# Tuning a nanobody against a lancelet decarboxylase, one swap at a time

The target is a tryptophan decarboxylase 2-like protein from the lancelet *Branchiostoma floridae*; the sequence used here may be only one domain of it. The binder is a nanobody, a single antibody domain that grips its target mainly through three loops, CDR1, CDR2 and CDR3. Structures and binding effects alike were computed, not measured, so however plausible they look, they remain predictions.

Target sequence: MWLPLKMFGVGVFREALKEKLLLARYFHGKLKETGQFELPLEPELSVVLFRATAPPGVNINNFNQQLLDGLNSDGKIFMTPAVLSDQFYLRVCVLCFKAHIDHIDLCFSLIQDKRLYLWESLRSDA

Starting nanobody: QVQLVESGGGSVQAGGSLRLSCAASGSTSGIIHLGWFRQAPGKEREGVAALNTDRGTTYYANSVKGRFTVSLDNAKNTVYLQMNSLKPEDTALYYCAAEVLVGATGRYRLYKMYWGQGTQVTVSA

This is the structural model for those sequences.
């Protein structure tokens, strides 16, 4: 058995996992309340899937691909793609963060800022 | 904080016209985008037409360019969608949407998108 589990017991490990699930539900809730995103699944693990509503004239899969790429290239947060039934989603895994509520709030604000930027900029390219 | 009430939906034959209206009420001073989305049965919701309320810049789906016109009456906070040369493929539930700057926390801006209940448009062959 891994040494931290022997020293702190299964209870400490279980509480750490429970915290990550609560943070994933918090993040999911913040996205949902904006009305700006589609969330296909409730967070059952420490994973949140979402995609942003695209402006008229912009393909929603392309918009969300560019949202993912823009956020990752800024280097402040990291997300991965997920494709479900030919629909492109952004995937956040809270287990991959030293996640506190302030890190989740930063992630949320960065997503909102990039989304608005792309709404204005991609529309002008269409 | 923002309520959206759509009207003007109905049934029309192909080639016909309809005009949709959406009245925005409540905390409307923060509205930055206002427009229309649609969803047909078995299809994903898609953007139809929208405008930036400050600049007046308009957005259109390629499938509706030249046939649909979005416009805004600033005095009444009402967005319109004039739909001409309607096709059966335009049959959908049409939603009004408003994107609103609702606040700020430090340097972070908070935005929300509000949705109407939708108005049905049915175009028969």
């Amino acid at each position: 058995m891994w040494l931290p589990l022997k020293m702190f017991g299964v209870g400490v490990f279980r509480e750490a996992l429970k915290e990550k699930l609560l943070l994933a539900r918090y993040f999911h809730g913040k996205l949902k309340e904006t009305g700006q995103f589609e969330l296909p699944l409730e967070p059952e693990l420490s994973v949140v899937l979402f995609r942003a509503t695209a402006p008229p004239g912009v393909n929603i899969n392309n918009f969300n691909q560019q949202l993912l790429d823009g956020l990752n290239s800024d280097g402040k947060i990291f997300m991965t793609p997920a494709v479900l039934s030919d629909q492109f989603y952004l995937r956040v895994c809270v287990l991959c963060f030293k996640a506190h509520i302030d890190h989740i709030d930063l992630c949320f604000s960065l997503i909102q800022d990039k989304r608005l930027y792309l709404w204005e900029s991609l529309r002008s390219d269409a | 904080q923002v309520q959206l009430v759509e009207s003007g939906g109905g049934s029309v034959q192909a080639g016909g016209s309809l005009r949709l209206s959406c009245a925005a009420s409540g905390s409307t001073s923060g509205i930055i985008h206002l427009g229309w989305f649609r969803q047909a049965p078995g299809k994903e919701r898609e953007g139809v037409a929208a405008l930036n309320t400050d600049r007046g810049t308009t957005y259109y789906a390629n499938s509706v360019k030249g046939r649909f016109t979005v416009s805004l009456d600033n005095a009444k906070n009402t967005v319109y969608l004039q739909m001409n040369s309607l096709k059966p493929e335009d049959t959908a539930l049409y939603y009004c949407a408003a994107e609103v700057l609702v606040g700020a926390t430090g340097r972070y801006r908070l935005y929300k998108m509000y949705w109407g209940q939708g108005t049905q448009v049915t175009v028969s062959a």

Residues are numbered sequentially along each chain as shown, so the nanobody numbers do not follow an antibody numbering scheme.

The site on the target mixes greasy and charged surface. Helical residues L106, F108, L110, L116 and W119 offer hydrophobic contacts, and the loop residues P55 and P56 add more. Among them sit acidic residues (E33, D113, E120) and basic ones (R51, R115, R123).

In the starting model, all three nanobody loops take part. CDR1 places I32 against the target's L116 and H33 against W119. CDR2 reaches P55, P56, E120 and R123. CDR3 contributes E99, which pairs with R115, along with Y108, L110, Y111, K112 and M113. Framework residues F37, E44 and W115 add contacts at the edge.

Each design below was built from the running best at that moment and compared with it. A swap was carried forward only if the design became the new running best. Try to guess each outcome before reading on.

## 1. Y108L

Y108 is in the nanobody's CDR3. In the starting model its aromatic side chain packed against the target's L106 and S109. The swap put leucine there, which is still hydrophobic but smaller and without a ring.

The predicted effect was neutral, and the starting nanobody stayed the running best. L108 made only a faint contact with S109. The tyrosine's packing was probably contributing little to the computed binding.

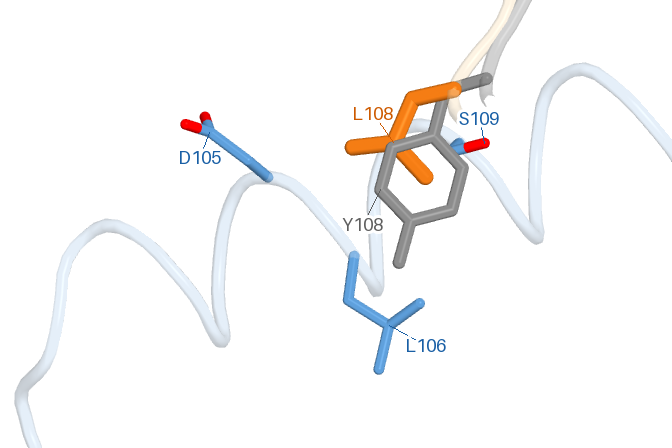
Close-up of Y108L, with the old side chain in gray, the new one in orange and target residues D105, L106 and S109 in blue. Only one of the repeated predictions is pictured each time, with dashes for its possible hydrogen bonds; some don't hold up in repeat predictions, and the text doesn't count them.

## 2. R55K

R55 is in CDR2 and had no steady contact with the target. The swap to lysine kept the positive charge on a different side chain.

This design was predicted to bind better, and it became the running best with K55 in place. K55 itself had no steady target contact either. The one gain was in CDR3, where the nanobody's K112 now formed a salt bridge with the target's E33. Nothing at position 55 explains the improvement directly.

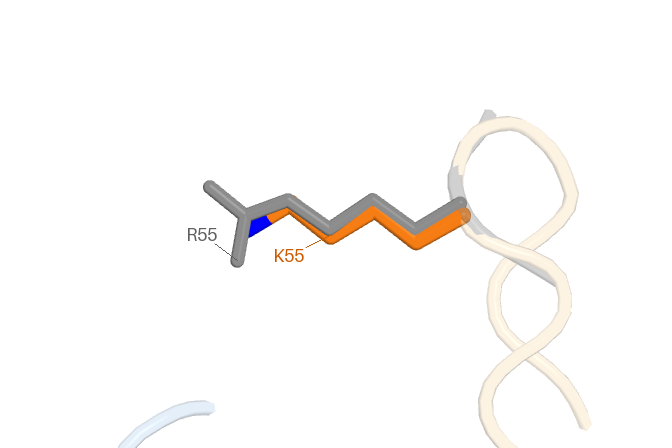
Close-up of R55K, where no target residue is close enough to be drawn.

## 3. E99S

E99 is in CDR3. Its acidic side chain formed a salt bridge with the target's R115 and a hydrogen bond to Q36. The swap replaced it with serine, which is small, polar and uncharged.

The computed effect was strongly unfavorable, so E99 stayed. The model offered no trustworthy placement for the variant, and its new contacts cannot be read. A likely reason for the drop is that serine has no charge with which to answer R115.

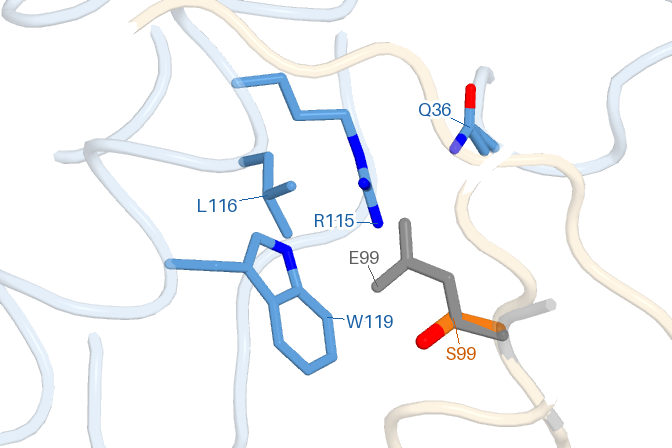
Close-up of E99S, the variant laid onto the earlier design's pose, with target residues Q36, R115, L116 and W119.

## 4. R107K and M113Y

This design carried two CDR3 swaps. R107 made only slight contact with the target's L106. M113 did more: its backbone hydrogen-bonded to the backbone of T34, and its side chain packed against Q36 and W119. Lysine at 107 preserved the charge, while tyrosine at 113 brought in a bulkier aromatic ring.

The pair was expected to be a much weaker binder, and neither swap was kept. Again no reliable pose emerged. The ring at 113 may have fitted poorly where methionine had packed, but the two swaps were never separated, so the blame cannot be assigned.

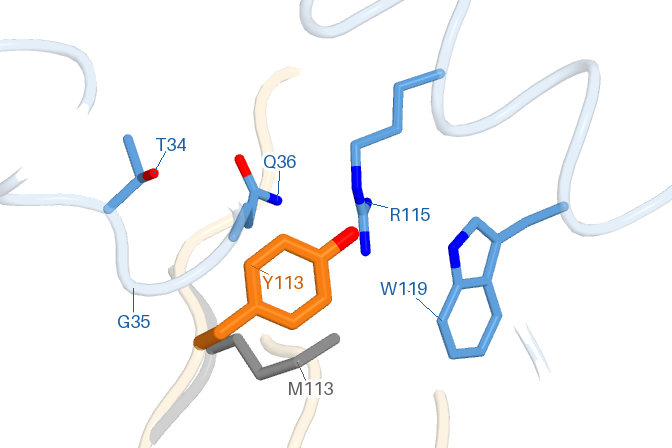
Close-up of M113Y, the variant laid onto the earlier design's pose, with target residues T34, G35, Q36, R115 and W119.

## 5. D54R

D54 sits next to K55 in CDR2 and had no steady target contact. The swap to arginine reversed its charge from negative to positive.

It was computed to be favorable, and R54 joined K55 in the running best. R54 showed no steady contact of its own. Still, CDR2 lies near the target's acidic E120, so trading a negative charge for a positive one may have eased the electrostatics there.

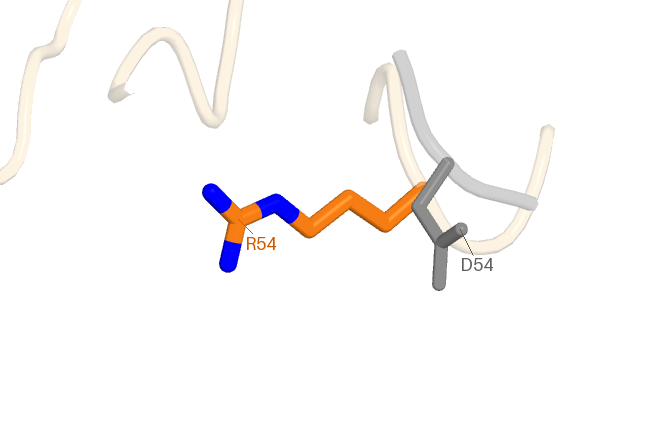
Close-up of D54R, where no target residue is close enough to be drawn.

## 6. Y111K

Y111 is in CDR3. Its backbone hydrogen-bonded to the target's Q112, and its side chain packed against Q112 and L116. The swap exchanged the aromatic ring for a long, positively charged chain.

Predicted binding fell sharply, and Y111 was retained. The variant had no dependable pose. Either the lost ring or the added positive charge could be at fault, and this design alone cannot say which.

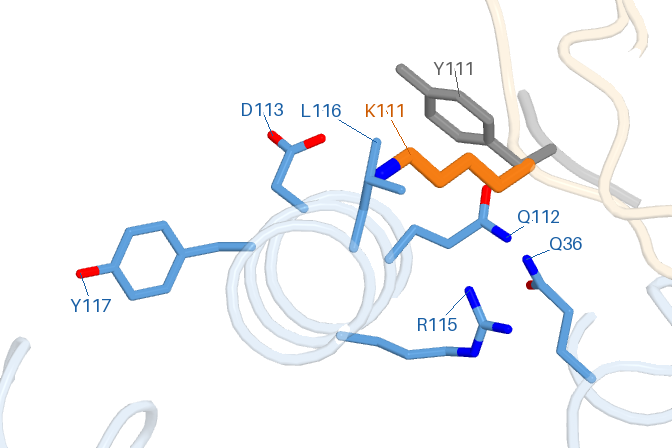
Close-up of Y111K, the variant laid onto the earlier design's pose, with target residues Q36, Q112, D113, R115, L116 and Y117.

## 7. K55L

By this point the running best was modelled with K55 in a salt bridge with the target's E120. The swap to leucine kept some bulk but removed the charge.

The design was predicted to bind far worse, so K55 remained. No confident placement was available to show what L55 did. The simplest inference is that a greasy side chain cannot replace the charge pairing with E120.

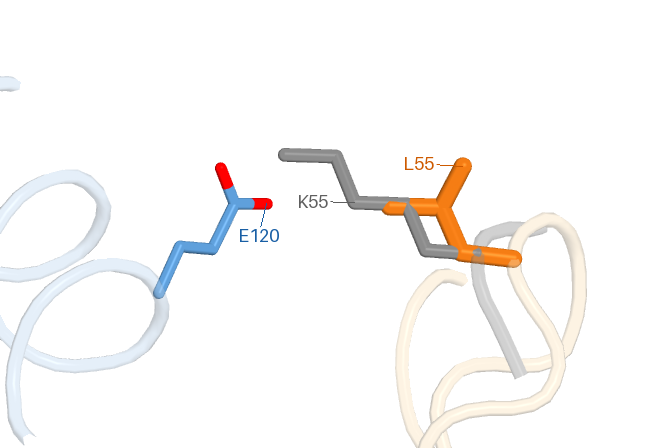
Close-up of K55L, the variant laid onto the earlier design's pose, with target residue E120.

## 8. E99A

This swap returned to E99, which still paired with the target's R115 and hydrogen-bonded to Q36. Alanine cuts the side chain down to a small, nonpolar stub.

A much weaker binder was expected, and the running best did not change. The pose was again too uncertain to interpret. Like serine, alanine can offer R115 no opposite charge.

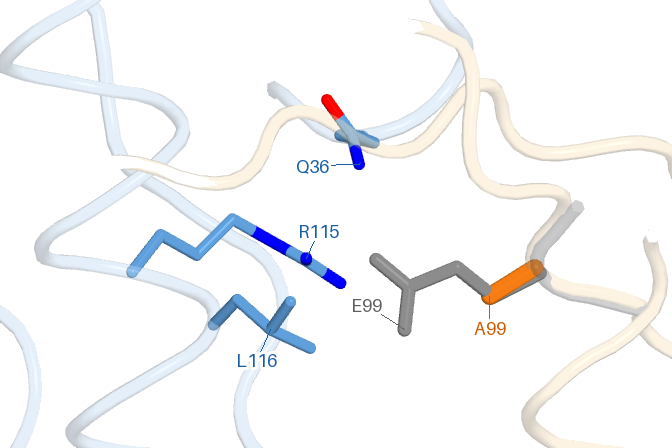
Close-up of E99A, the variant laid onto the earlier design's pose, with target residues Q36, R115 and L116.

## 9. I32S

I32 is in CDR1. It packed against the target's L116 in the starting model but had no steady contact in the running best. The swap to serine made the side chain smaller and polar.

The predicted effect was strongly negative, and I32 was kept. S32 touched nothing steadily, but contacts shifted elsewhere. The nanobody's Y59 lost its packing on P55 and its hydrogen bond to the backbone of W119, while Y108 gained packing on L110 and D113, and the backbone of Y111 hydrogen-bonded to Q36. Losing a greasy side chain may matter here, though the contacts do not account for so large a drop.

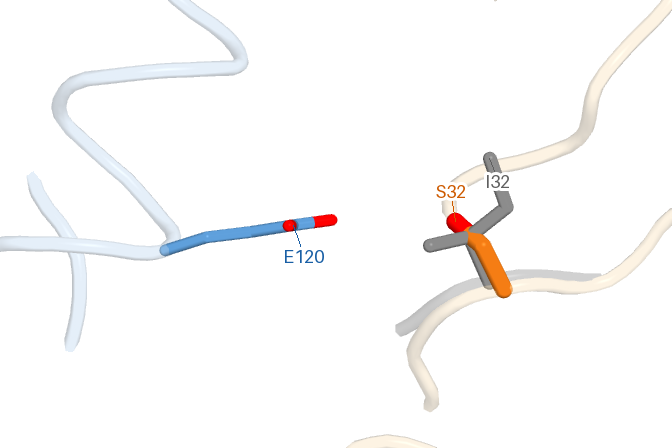
Close-up of I32S, with target residue E120.

## 10. Y111D

Y111 still packed against the target's Q112 and L116, with its backbone hydrogen-bonded to Q112. This time the replacement was aspartate, which is short and negatively charged.

Predicted binding was essentially unchanged, and Y111 stayed in the running best. The backbone hydrogen bond survived even though the side-chain packing did not. The ring therefore seems dispensable, which suggests that lysine's positive charge, with the target's R115 close by, was the greater problem in Y111K.

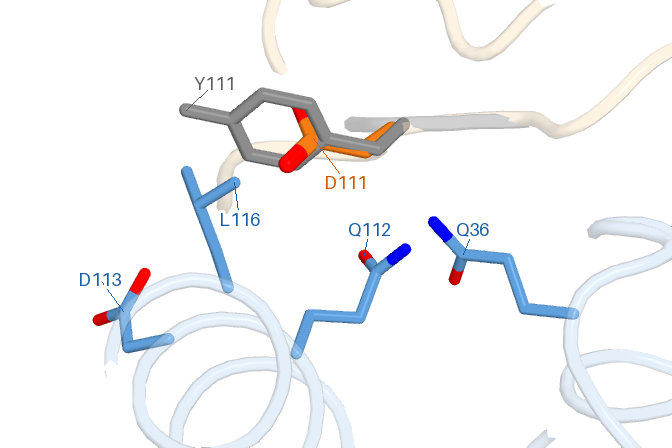
Close-up of Y111D, with target residues Q36, Q112, D113 and L116.

## 11. Y59S and Y111E

Two loops changed together. In CDR2, Y59 packed against the target's P55 and P56 and hydrogen-bonded to the backbone of W119; serine is much smaller. In CDR3, Y111 had the contacts described above, and glutamate is acidic like aspartate but longer.

The pair was computed to be about as good as the running best, so neither swap was carried forward. S59 packed on R123. E111 kept the backbone hydrogen bond to Q112 and the packing on L116. The nanobody's H33 gained a hydrogen bond to E120, while K55 lost its salt bridge there. These gains and losses may offset one another, but the separate effects are unknown.

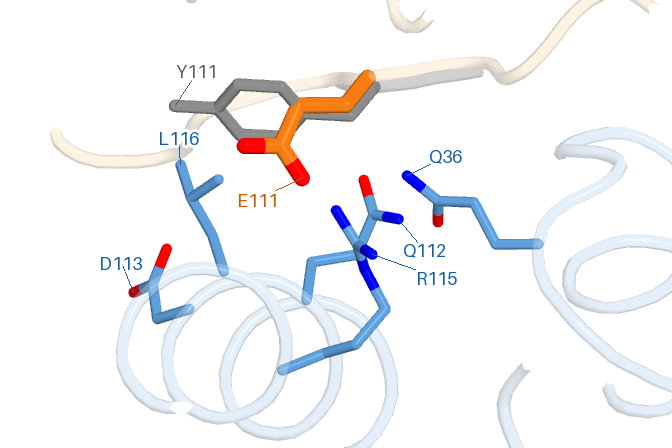
Close-up of Y111E, with target residues Q36, Q112, D113, R115 and L116.

## 12. L110M

L110 is in CDR3 and packed against the target's F108. Methionine is also hydrophobic, but longer and more flexible.

No real change was predicted, and L110 stayed. M110 gave up the packing on F108 for a marginal contact with Q112. That contact probably adds little to the computed binding, at least when the replacement is still hydrophobic.

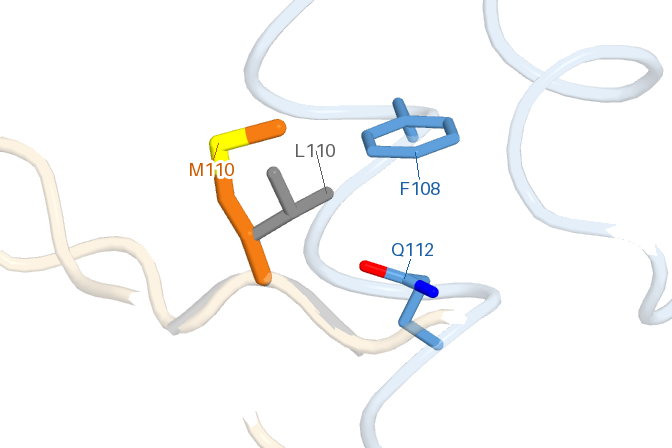
Close-up of L110M, with target residues F108 and Q112.

## 13. I32G

CDR1 position 32 came up again, with I32 still lacking a steady target contact in the running best. Glycine removes the side chain altogether.

This design was predicted to bind far worse, and I32 was kept. As with serine, Y59 lost its contacts with P55 and the W119 backbone, and Y108 packed on L110 and D113. The nanobody's R107 also came near the target's K76, a like charge. Both replacements lack isoleucine's hydrophobic bulk, which is the likeliest common thread.

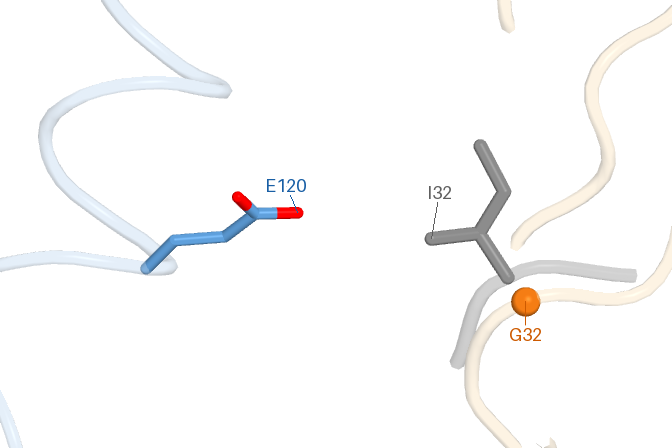
Close-up of I32G, with target residue E120.

## 14. E99R

E99 still held its salt bridge with the target's R115 and its hydrogen bond to Q36. Arginine is large and polar, but reverses the charge.

The computed effect was again strongly unfavorable, leaving E99 in place. No pose could be relied on. Arginine would set a positive charge facing the target's own arginine, where repulsion is to be expected.

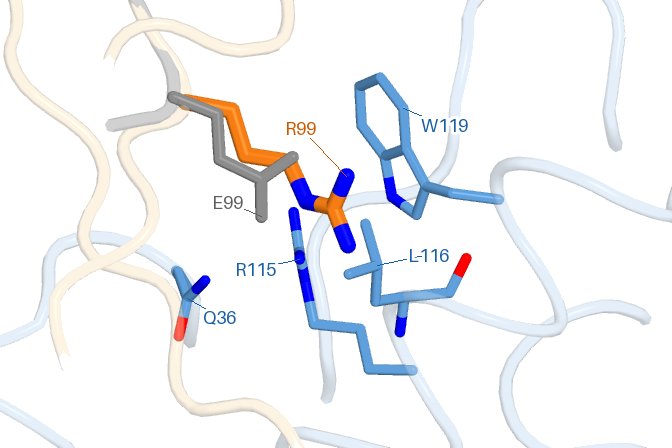
Close-up of E99R, the variant laid onto the earlier design's pose, with target residues Q36, R115, L116 and W119.

## 15. T57I and Y108H

One swap fell in CDR2 and one in CDR3. T57 had no steady target contact in the running best, and isoleucine is larger and more hydrophobic. Y108 packed against the target's L106 and S109; histidine is a smaller, more polar ring.

Together they were expected to make a stronger binder, and both entered the running best. I57 packed on E120 and R123. H108 kept the packing on S109 and gained a hydrogen bond to D113. K55 also packed on E120. The added contacts fit the improvement, but the swaps were not tested apart, so neither can take the credit.

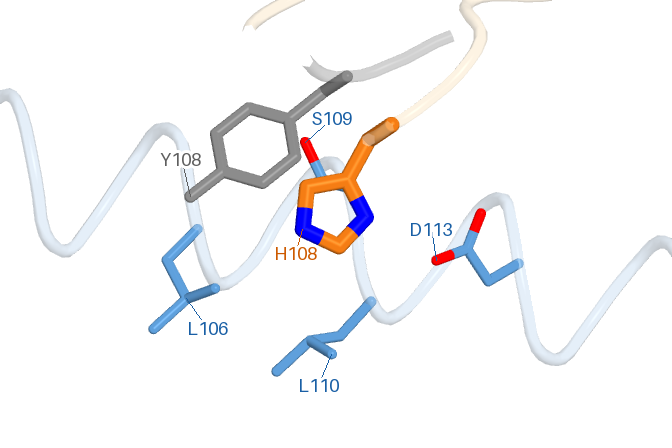
Close-up of Y108H, with target residues L106, S109, L110 and D113.

## The final design

The overall best is the design carrying D54R, R55K, T57I and Y108H. It is predicted to bind far better than the starting nanobody, and its modelled interface is confident.

Final nanobody: QVQLVESGGGSVQAGGSLRLSCAASGSTSGIIHLGWFRQAPGKEREGVAALNTRKGITYYANSVKGRFTVSLDNAKNTVYLQMNSLKPEDTALYYCAAEVLVGATGRHRLYKMYWGQGTQVTVSA

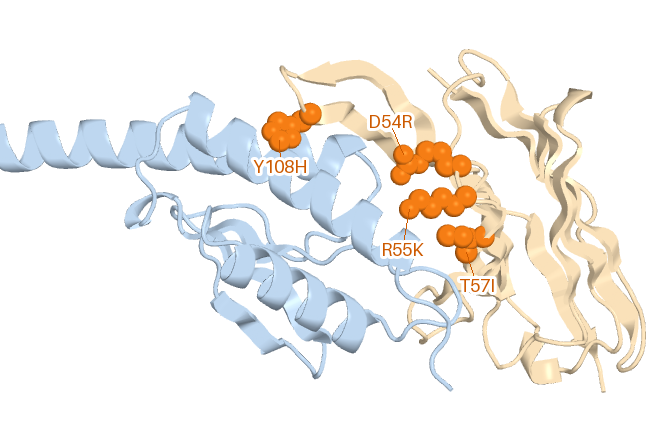
The whole final complex, with the target in pale blue, the binder in pale orange and the side chains that differ from the start as orange spheres.

## What this target wants from a binder

The predictions favor an acidic side chain at nanobody position 99, facing the target's R115 and Q36. Serine, alanine and arginine all did far worse there, so both neutral and positive replacements are best avoided.

They favor positive charge in CDR2 near the target's E120. In the final model, R54 and K55 both form salt bridges with it. Lysine at 55 outperformed arginine, while leucine was strongly unfavorable. Isoleucine at 57 suits the surface around E120 and R123, though its benefit was seen only alongside Y108H.

Position 32 calls for a hydrophobic side chain with some bulk. Serine and glycine were both poor, even though direct contacts only partly explain why.

CDR3 has more tolerant spots. Position 111 accepted aspartate and, alongside Y59S, glutamate, but not lysine; its backbone hydrogen bond to Q112 persisted with either acid. Position 110 accepted methionine in place of leucine. Position 108 accepted leucine, and histidine there was part of an improved pair. At 113, methionine remains the safer choice, since tyrosine was tried only in a pair that did far worse.

The broad lesson is to match charge first: acid toward R115, base toward E120. Then keep the hydrophobic support at position 32, and spend further exploration on the tolerant CDR3 positions.